The target is translation initiation factor IF-1 from Buchnera aphidicola subsp. Acyrthosiphon pisum.

Target sequence: MSKEENIEMQGVVIDTLPNTMFRVELENKHIVTAHISGKMRKNYIRILTGDKVTVELTPYDLTKGRIIFRSR

Starting antibody Fv, with heavy (HC) and light (LC) chains each numbered sequentially: VH: EVQLVQSGAEVKKPGSSVKVSCKASGGAILGLIVSWVRQAPGQGLEWMGGIIPLFGKINYAQKFQGRVTITADESTSTAYMELSSLRSEDTAVYYCARIIPNFKTGDKMLDSWGQGTLVTVSS VL: NFMLTQPHSVSESPGKTVTISCTRSSGSIGNNYVYWYQQRPGSAPTTVIYRNDKRMSGVPDRFSGSIDSSSNSASLTISGLKTEDEADYYCQSYDKSLDAVVFGGGTKLTVL

The predicted pose of the binder on its target:
Amino acid sequence: MSKEENIEMQGVVIDTLPNTMFRVELENKHIVTAHISGKMRKNYIRILTGDKVTVELTPYDLTKGRIIFRSR
Amino acid sequence: EVQLVQSGAEVKKPGSSVKVSCKASGGAILGLIVSWVRQAPGQGLEWMGGIIPLFGKINYAQKFQGRVTITADESTSTAYMELSSLRSEDTAVYYCARIIPNFKTGDKMLDSWGQGTLVTVSS
Amino acid sequence: NFMLTQPHSVSESPGKTVTISCTRSSGSIGNNYVYWYQQRPGSAPTTVIYRNDKRMSGVPDRFSGSIDSSSNSASLTISGLKTEDEADYYCQSYDKSLDAVVFGGGTKLTVL
Repeated sequence: MSKEENIEMQGVVIDTLPNTMFRVELENKHIVTAHISGKMRKNYIRILTGDKVTVELTPYDLTKGRIIFRSR
Repeated sequence: EVQLVQSGAEVKKPGSSVKVSCKASGGAILGLIVSWVRQAPGQGLEWMGGIIPLFGKINYAQKFQGRVTITADESTSTAYMELSSLRSEDTAVYYCARIIPNFKTGDKMLDSWGQGTLVTVSS
Repeated sequence: NFMLTQPHSVSESPGKTVTISCTRSSGSIGNNYVYWYQQRPGSAPTTVIYRNDKRMSGVPDRFSGSIDSSSNSASLTISGLKTEDEADYYCQSYDKSLDAVVFGGGTKLTVL
């Protein structure tokens, strides 16, 4: 099942949560919970409220995902 | 894990409508893709349509276009399928099932089926 | 668009091997993943094989799936048949052009 591809969406971080988790408001105004990707963590990328991000959603729960990119 | 629980059996007259509910537990309906499949007595599985609540996206099988309406209610974590202008041929067990998509290839698997709802259409 | 055709029924004795075919009417069987579902009487279907040849968790090793491009078909093979395997089996693919789930007609497996 790990080979099922996720969907990528744009959103804005609206809240920071424990354990490097974030609430992200997607373009369609729905709110998902996302963690920072391991690659971004290893590169010391900090995510703050208001940041524009790309979230990779999972096919198993579209309300959950992983932040894979931050833009300004 | 995710469980889908459907409303109870119904007996309907020809020409009426039926609305079957499918409540998600162990996960919110907003995170799921829900499909509807029916099975007439002694017959095979027949896909009717589905919904992606997060995106507001609904698709219908061509056979049912115009008679079926699929919706979801985030607040109750429930999907609905309504079939109108019922005929005796619509007597079947109606299932909801969760779709697991492969977004790269476009393939789709059905998983976590509801228990089924028998709809009997008789005069 | 395409159809998936299965034999209506197959039967075989306990301990033997049965193969259920799923033939695609148009386009290559390899264009879309094939999934297999088991439905016991009175129950909802469950997935046994996903993405052509992968077993779902908890499905016995005696279940296997395969693709044959020369016959344009998929197959579900059940070895070491047990009476508990008696069920209806459906293959399934997704037709992207119609945005539709496509089921095979189903096969009743009888274990005699």

All structures and binding outcomes here come from computer prediction, and none has been measured at the bench.

## Mutant 1

Q: What does HC L32T + F103W, in CDR-H1 and CDR-H3, do to the starting design, our first reference?

A: It is computed to be unfavorable. HC L32 only grazes target Y60, whereas HC F103 nestles against target E5, N6, I7, P59 and L62. The mutant has no reliable modelled pose. Tryptophan may be too bulky here, though either change could be responsible.

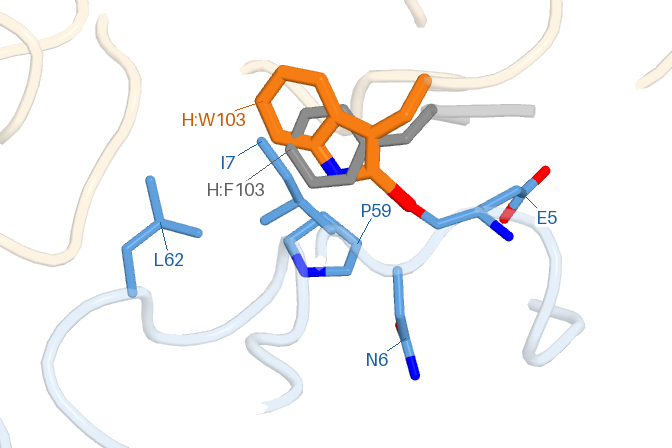
HC F103W near target E5, N6, I7, P59 and L62, with the old side chain gray, the new one orange and target residues blue. Throughout, dashed lines are the polar contacts of just the one model drawn; the description keeps to bonds found in a majority of the models.

## Mutant 2

Q: How does HC L30T + G31K, in CDR-H1, fare?

A: The pair is expected to hurt. In the reference, HC L30 rests on target T63, and HC G31 forms a backbone-to-backbone hydrogen bond with target L62. The mutant's placement is uncertain, but a lysine side chain could obstruct the close approach that glycine allows.

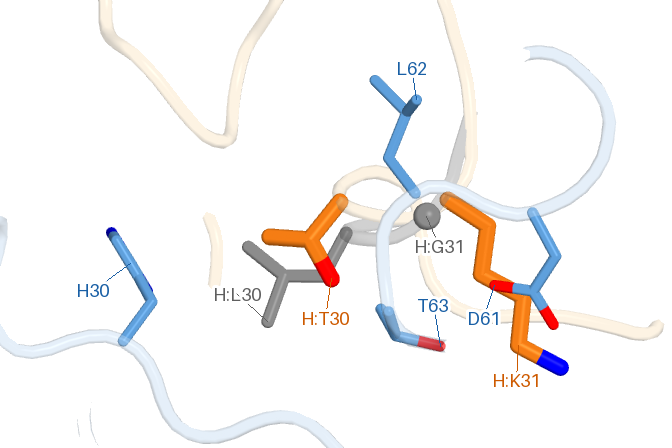
HC L30T + G31K with target H30, D61, L62 and T63.

## Mutant 3

Q: What if HC D107N removes a negative charge from CDR-H3?

A: The change is computed to be neutral. Neither aspartate nor asparagine keeps a steady contact with the target, so this charge probably matters little. The reference stays.

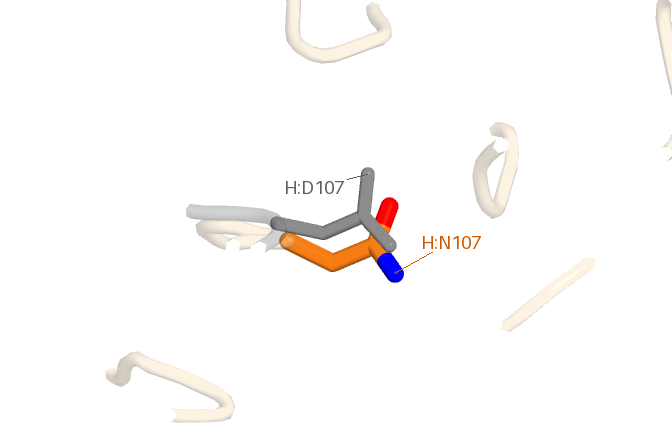
HC D107N, with no target residue near enough to draw.

## Mutant 4

Q: And LC R51Y, which trades a positive charge for a ring in CDR-L2?

A: It is expected to make little difference and is not kept. The arginine only brushes target K3, and the tyrosine finds no lasting partner, so there seems little to lose or gain.

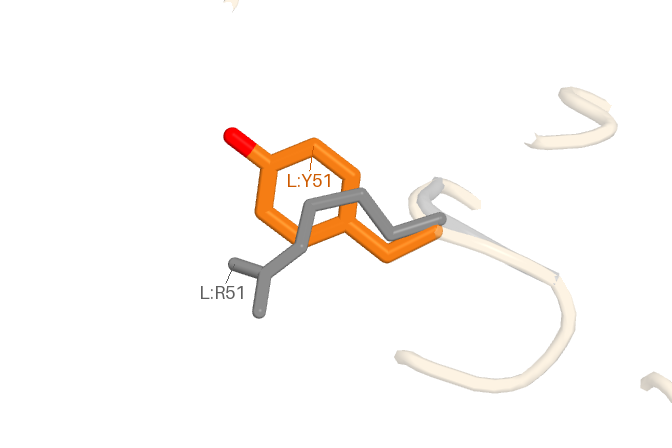
LC R51Y, with the old binder overlaid on the new pose and no target residue within drawing range.

## Mutant 5

Q: What follows from HC G31S + K104A, in CDR-H1 and CDR-H3?

A: The combination is computed to be unfavorable. HC G31 hydrogen-bonds to the backbone of target L62, and HC K104 lies against target E5. With no dependable pose for the mutant, we can only infer that serine disturbs the backbone fit, that alanine is too short, or both.

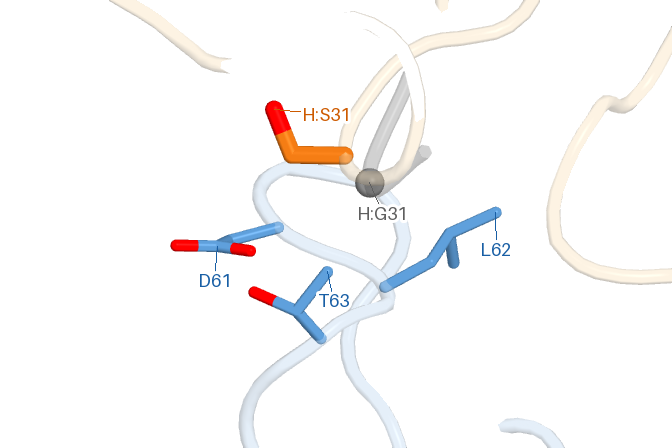
HC G31S beside target D61, L62 and T63.

## Mutant 6

Q: Suppose two leucines in CDR-H1 and CDR-H2 give way, as HC L30E + L54Y. What then?

A: This is expected to hurt. HC L30 contacts target T63, and HC L54 fits against target H30 and L62. The new complex cannot be modelled with confidence. A charged group and a larger, more polar ring may both be awkward substitutes for nonpolar packing.

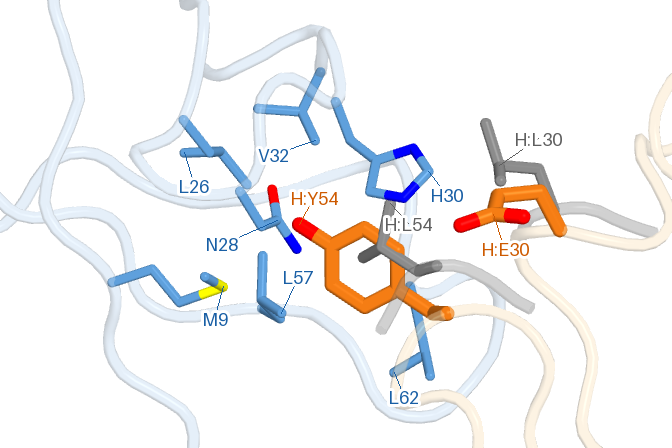
HC L30E + L54Y with target residues including N28, H30 and L62.

## Mutant 7

Q: Where does HC F55Q + P101Y, in CDR-H2 and CDR-H3, take us?

A: It is computed to be strongly unfavorable. HC F55 leans on target M9 and HC P101 on target P59, while the mutant has no trustworthy pose. Glutamine may be too polar for its methionine neighbor, and losing proline may loosen CDR-H3.

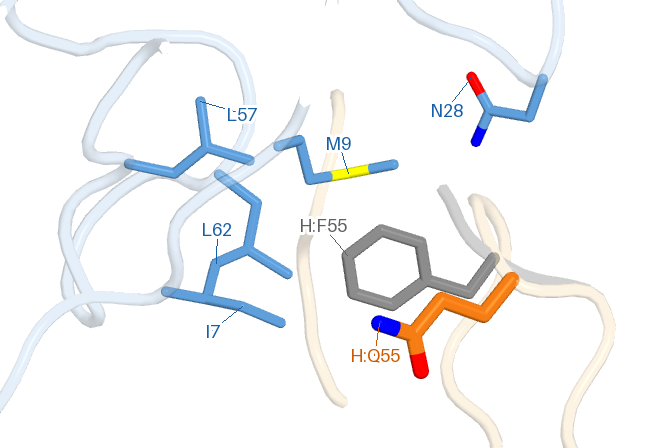
HC F55Q, overlaid on the earlier design's pose, with target I7, M9, N28, L57 and L62.

## Mutant 8

Q: What about the same tyrosine with a CDR-H1 partner, HC L30H + P101Y?

A: It is expected to hurt, though less severely than mutant 7. The replaced residues touch target T63 and P59, respectively, and the new contacts are uncertain. HC P101Y is a suspect in both mutants, but is not tested alone.

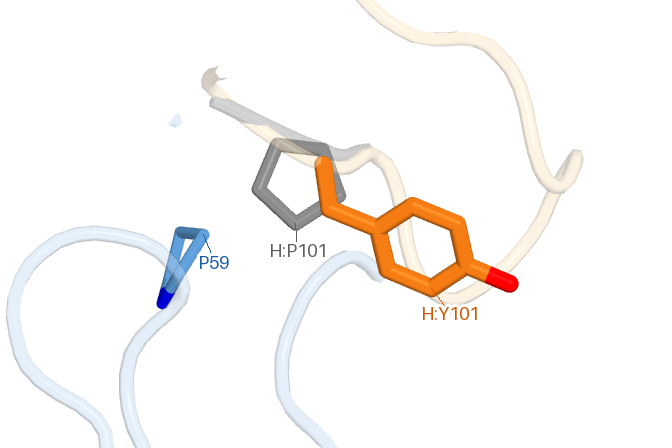
HC P101Y next to target P59.

## Mutant 9

Q: How do two smaller hydrophobic residues, HC F55L + I99V, perform in CDR-H2 and CDR-H3?

A: They are computed to be favorable, and this mutant becomes the reference. HC L55 sits against target M9 as phenylalanine did, and HC V99 skims target P59 as isoleucine did. Such similar contacts do not explain the gain, and neither change can be credited alone.

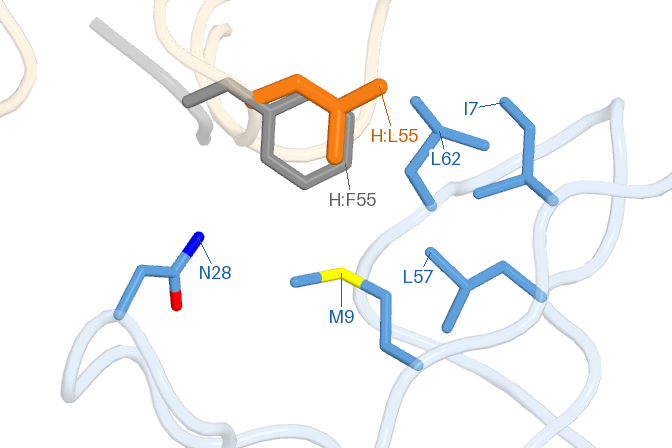
HC F55L with target I7, M9, N28, L57 and L62.

## Mutant 10

Q: What does the same phenylalanine-to-leucine swap do in CDR-H3, as HC F103L?

A: Here it is expected to hurt. The ring reaches target N6, I7, P59 and L62, while leucine retains only I7 and P59. The broad aromatic face seems to cover this patch better.

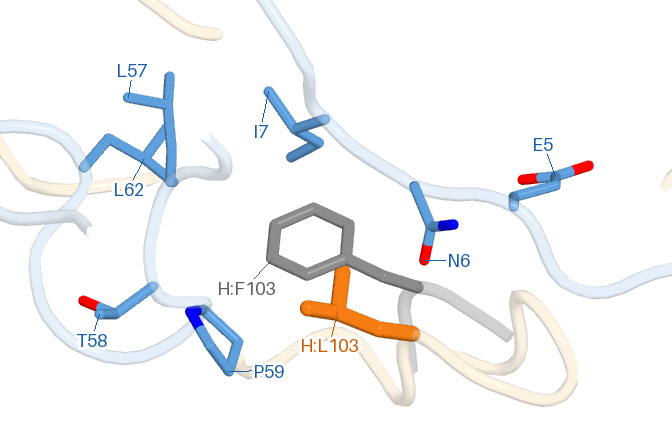
HC F103L with target residues including N6, I7, P59 and L62.

## Mutant 11

Q: One position along, what is the effect of HC K104Y?

A: It is computed to be unfavorable. In this reference the lysine just grazes target N6, and tyrosine makes only glancing contact with target S2, E5 and N6. The contacts offer no clear cause, though a positive charge may suit the nearby acidic target residues E4 and E5.

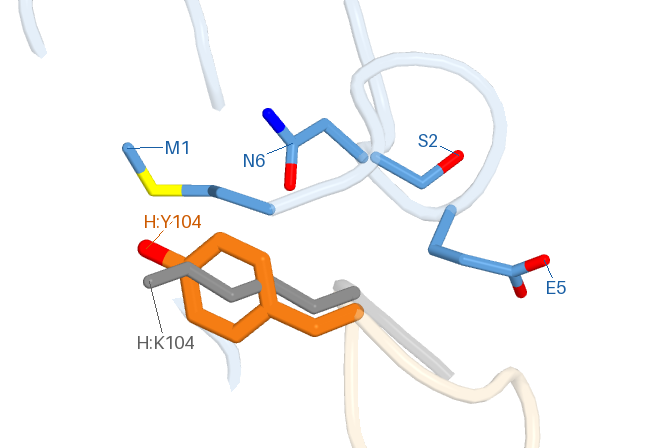
HC K104Y near target M1, S2, E5 and N6.

## Mutant 12

Q: What happens when HC I33V + L54F shrinks a CDR-H1 side chain and enlarges one in CDR-H2?

A: The pair is expected to help, and both changes enter the reference. HC V33 touches target L62 more lightly than isoleucine did. HC F54 keeps leucine's backbone hydrogen bond to target N28 and its packing against H30 and L62, and also reaches target L26, V32, L57 and T63. Meanwhile, HC L55 loses target M9. This comparison alone cannot say which change helps.

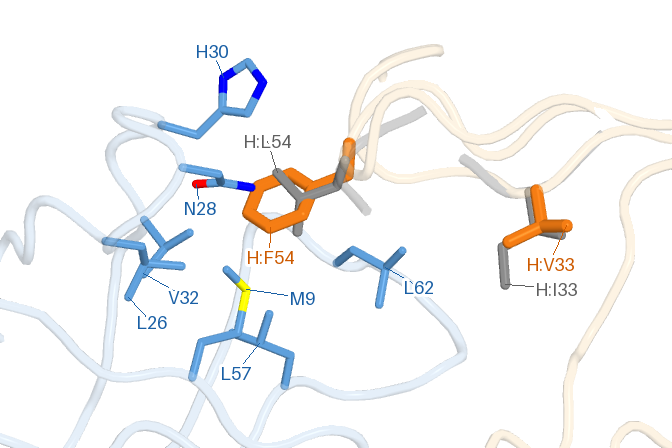
HC I33V + L54F with target M9, L26, N28, H30, V32, L57 and L62.

## Mutant 13

Q: How are polar side chains received in these two loops, with HC L30S + F54Q?

A: They are expected to hurt badly. HC L30 lies against target H30 and T63, and HC F54 covers the largely hydrophobic patch around target L62. No convincing pose emerges for the mutant, plausibly because serine and glutamine cannot replace that nonpolar surface.

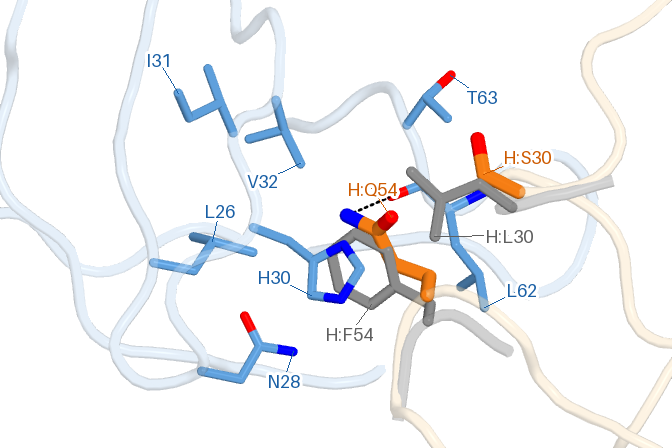
HC L30S + F54Q with target residues including L26, H30, L62 and T63.

## Mutant 14

Q: What if HC F54L alone returns leucine to CDR-H2?

A: This is computed to be favorable and gives a new reference. Leucine gives up target L26, V32 and L57 but keeps H30, L62, T63 and the hydrogen bond to N28. HC L55 regains target M9, so a good fit for both neighbors may matter more than a wide reach for one.

This design differs from mutant 9 only by HC I33V, which points to valine as the helpful part of mutant 12. Its lighter contact does not reveal why.

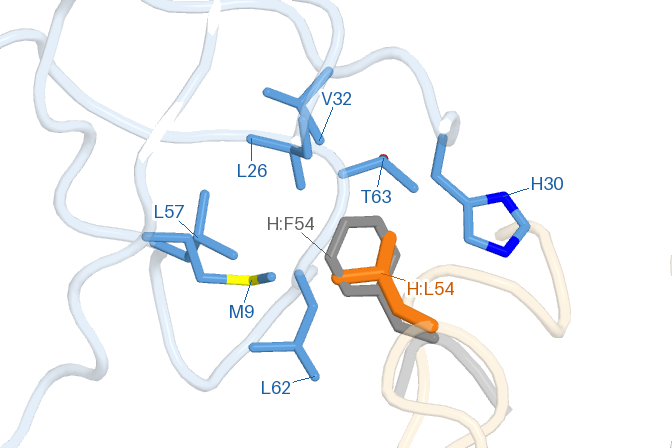
HC F54L with target M9, L26, H30, V32, L57, L62 and T63.

## Mutant 15

Q: Staying in CDR-H2, what should we expect from HC L55F + G56D?

A: The pair is computed to be unfavorable. Phenylalanine keeps leucine's contacts with target I7 and M9 and adds L62, while HC F103 gains target P59. Neither residue at HC position 56 steadily engages the target. The added contacts do not explain the loss, which might reflect crowding by the ring or loop strain from replacing glycine.

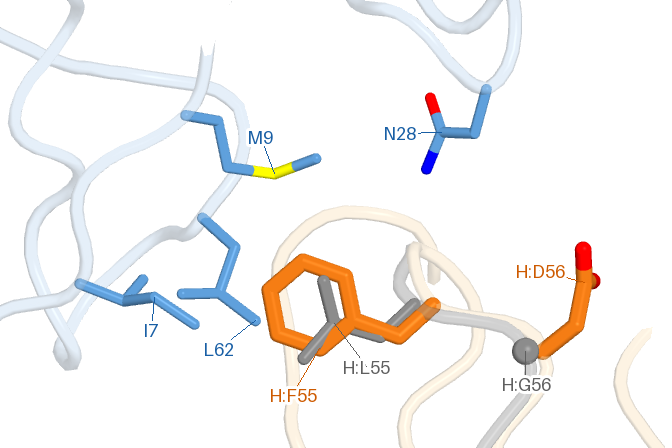
HC L55F + G56D with target I7, M9, N28 and L62.

## Mutant 16

Q: What comes of adding charges to CDR-H1 and CDR-L1 through HC V33D + LC Y33K?

A: This is expected to hurt greatly. HC V33 lightly touches target L62, whereas aspartate has no steady partner. LC position 33 has none before or after. So small a contact change hardly accounts for the effect, but an unpaired charge near the hydrophobic interface could be costly.

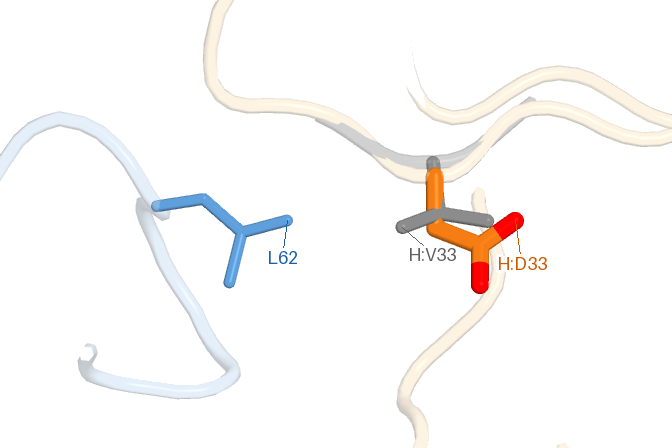
HC V33D beside target L62.

## Mutant 17

Q: How does HC N102D, an amide-to-acid change in CDR-H3, turn out?

A: It is computed to be unfavorable. Asparagine rests against target E5, and aspartate puts a negative charge beside that glutamate. Since the two side chains are similar in shape, repulsion is the likely cause. A contact gained between LC Y50 and target M1 does not compensate.

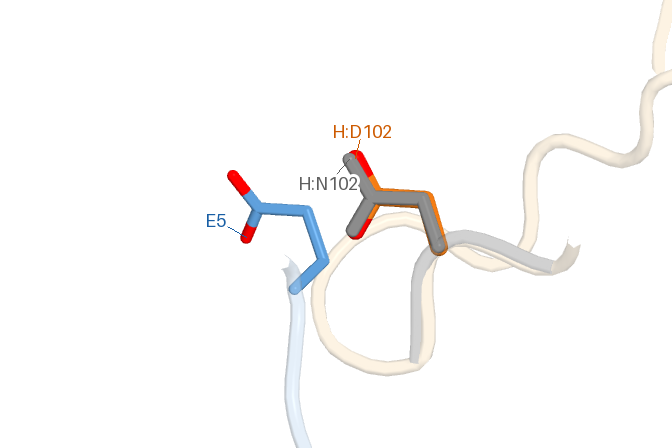
HC N102D next to target E5.

## Mutant 18

Q: What is the verdict on HC G31N + L54F, in CDR-H1 and CDR-H2?

A: It is computed to be strongly unfavorable. HC G31 bonds to the backbone of target L62, and HC L54 engages target N28, H30, L62 and T63. The mutant cannot be placed reliably. Mutant 12 has the same phenylalanine and keeps its pose, suggesting that asparagine adds damage by disrupting the backbone pairing.

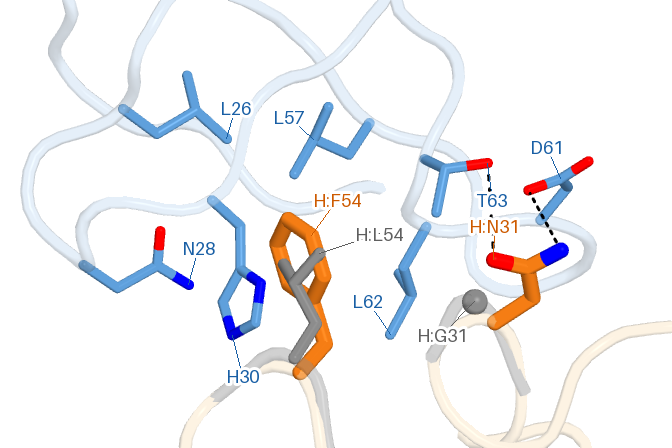
HC G31N + L54F with target residues including N28, H30, D61, L62 and T63.

## The resulting design

The best design is mutant 14, which carries HC I33V + F55L + I99V. It is computed to be far more favorable than the start, and its interface is predicted with moderate confidence.

Its sequence: VH: EVQLVQSGAEVKKPGSSVKVSCKASGGAILGLVVSWVRQAPGQGLEWMGGIIPLLGKINYAQKFQGRVTITADESTSTAYMELSSLRSEDTAVYYCARVIPNFKTGDKMLDSWGQGTLVTVSS VL: NFMLTQPHSVSESPGKTVTISCTRSSGSIGNNYVYWYQQRPGSAPTTVIYRNDKRMSGVPDRFSGSIDSSSNSASLTISGLKTEDEADYYCQSYDKSLDAVVFGGGTKLTVL

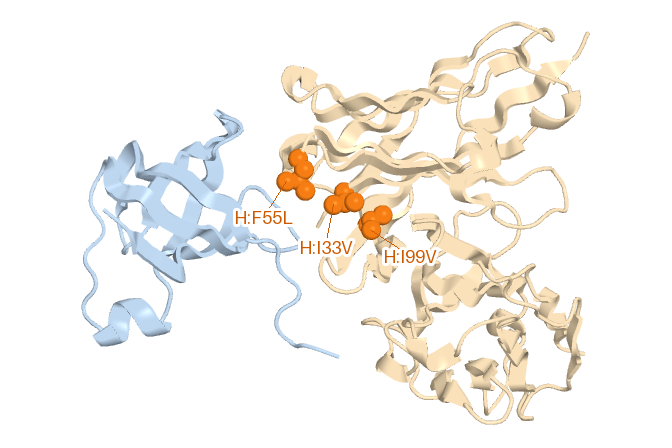
The whole final complex, with the target pale blue, the binder pale orange and side chains that differ from the start as orange spheres.

## What this target wants

The predictions favor medium-sized hydrophobic side chains on the surface around target L62: leucine at HC 30 against target H30 and T63, at HC 54 against those residues and L62, and at HC 55 against target I7 and M9. Valine is preferred at HC 33. The support for HC L55 and V99 comes only from paired changes.

They also favor keeping the hydrogen bonds that involve backbone atoms, which link HC G31 to target L62, HC L54 to target N28, HC R98 to target Y60 and HC F103 to target E5. In CDR-H3, HC I100 and P101 meet target Y60 and P59, and phenylalanine at HC 103 spans target I7 and L62. Near target E4 and E5, neutral HC N102 and positive HC K104 are preferred. LC R51 forms a modelled salt bridge with target E5, though replacing it in the starting design makes little difference.

The predictions argue against an acid beside target E5 and, on evidence mostly from paired changes, against replacing HC G31 or P101 or putting polar residues at the hydrophobic positions. Larger rings in CDR-H2 can touch more of the target, yet the best predicted binding comes with leucine at both HC 54 and 55.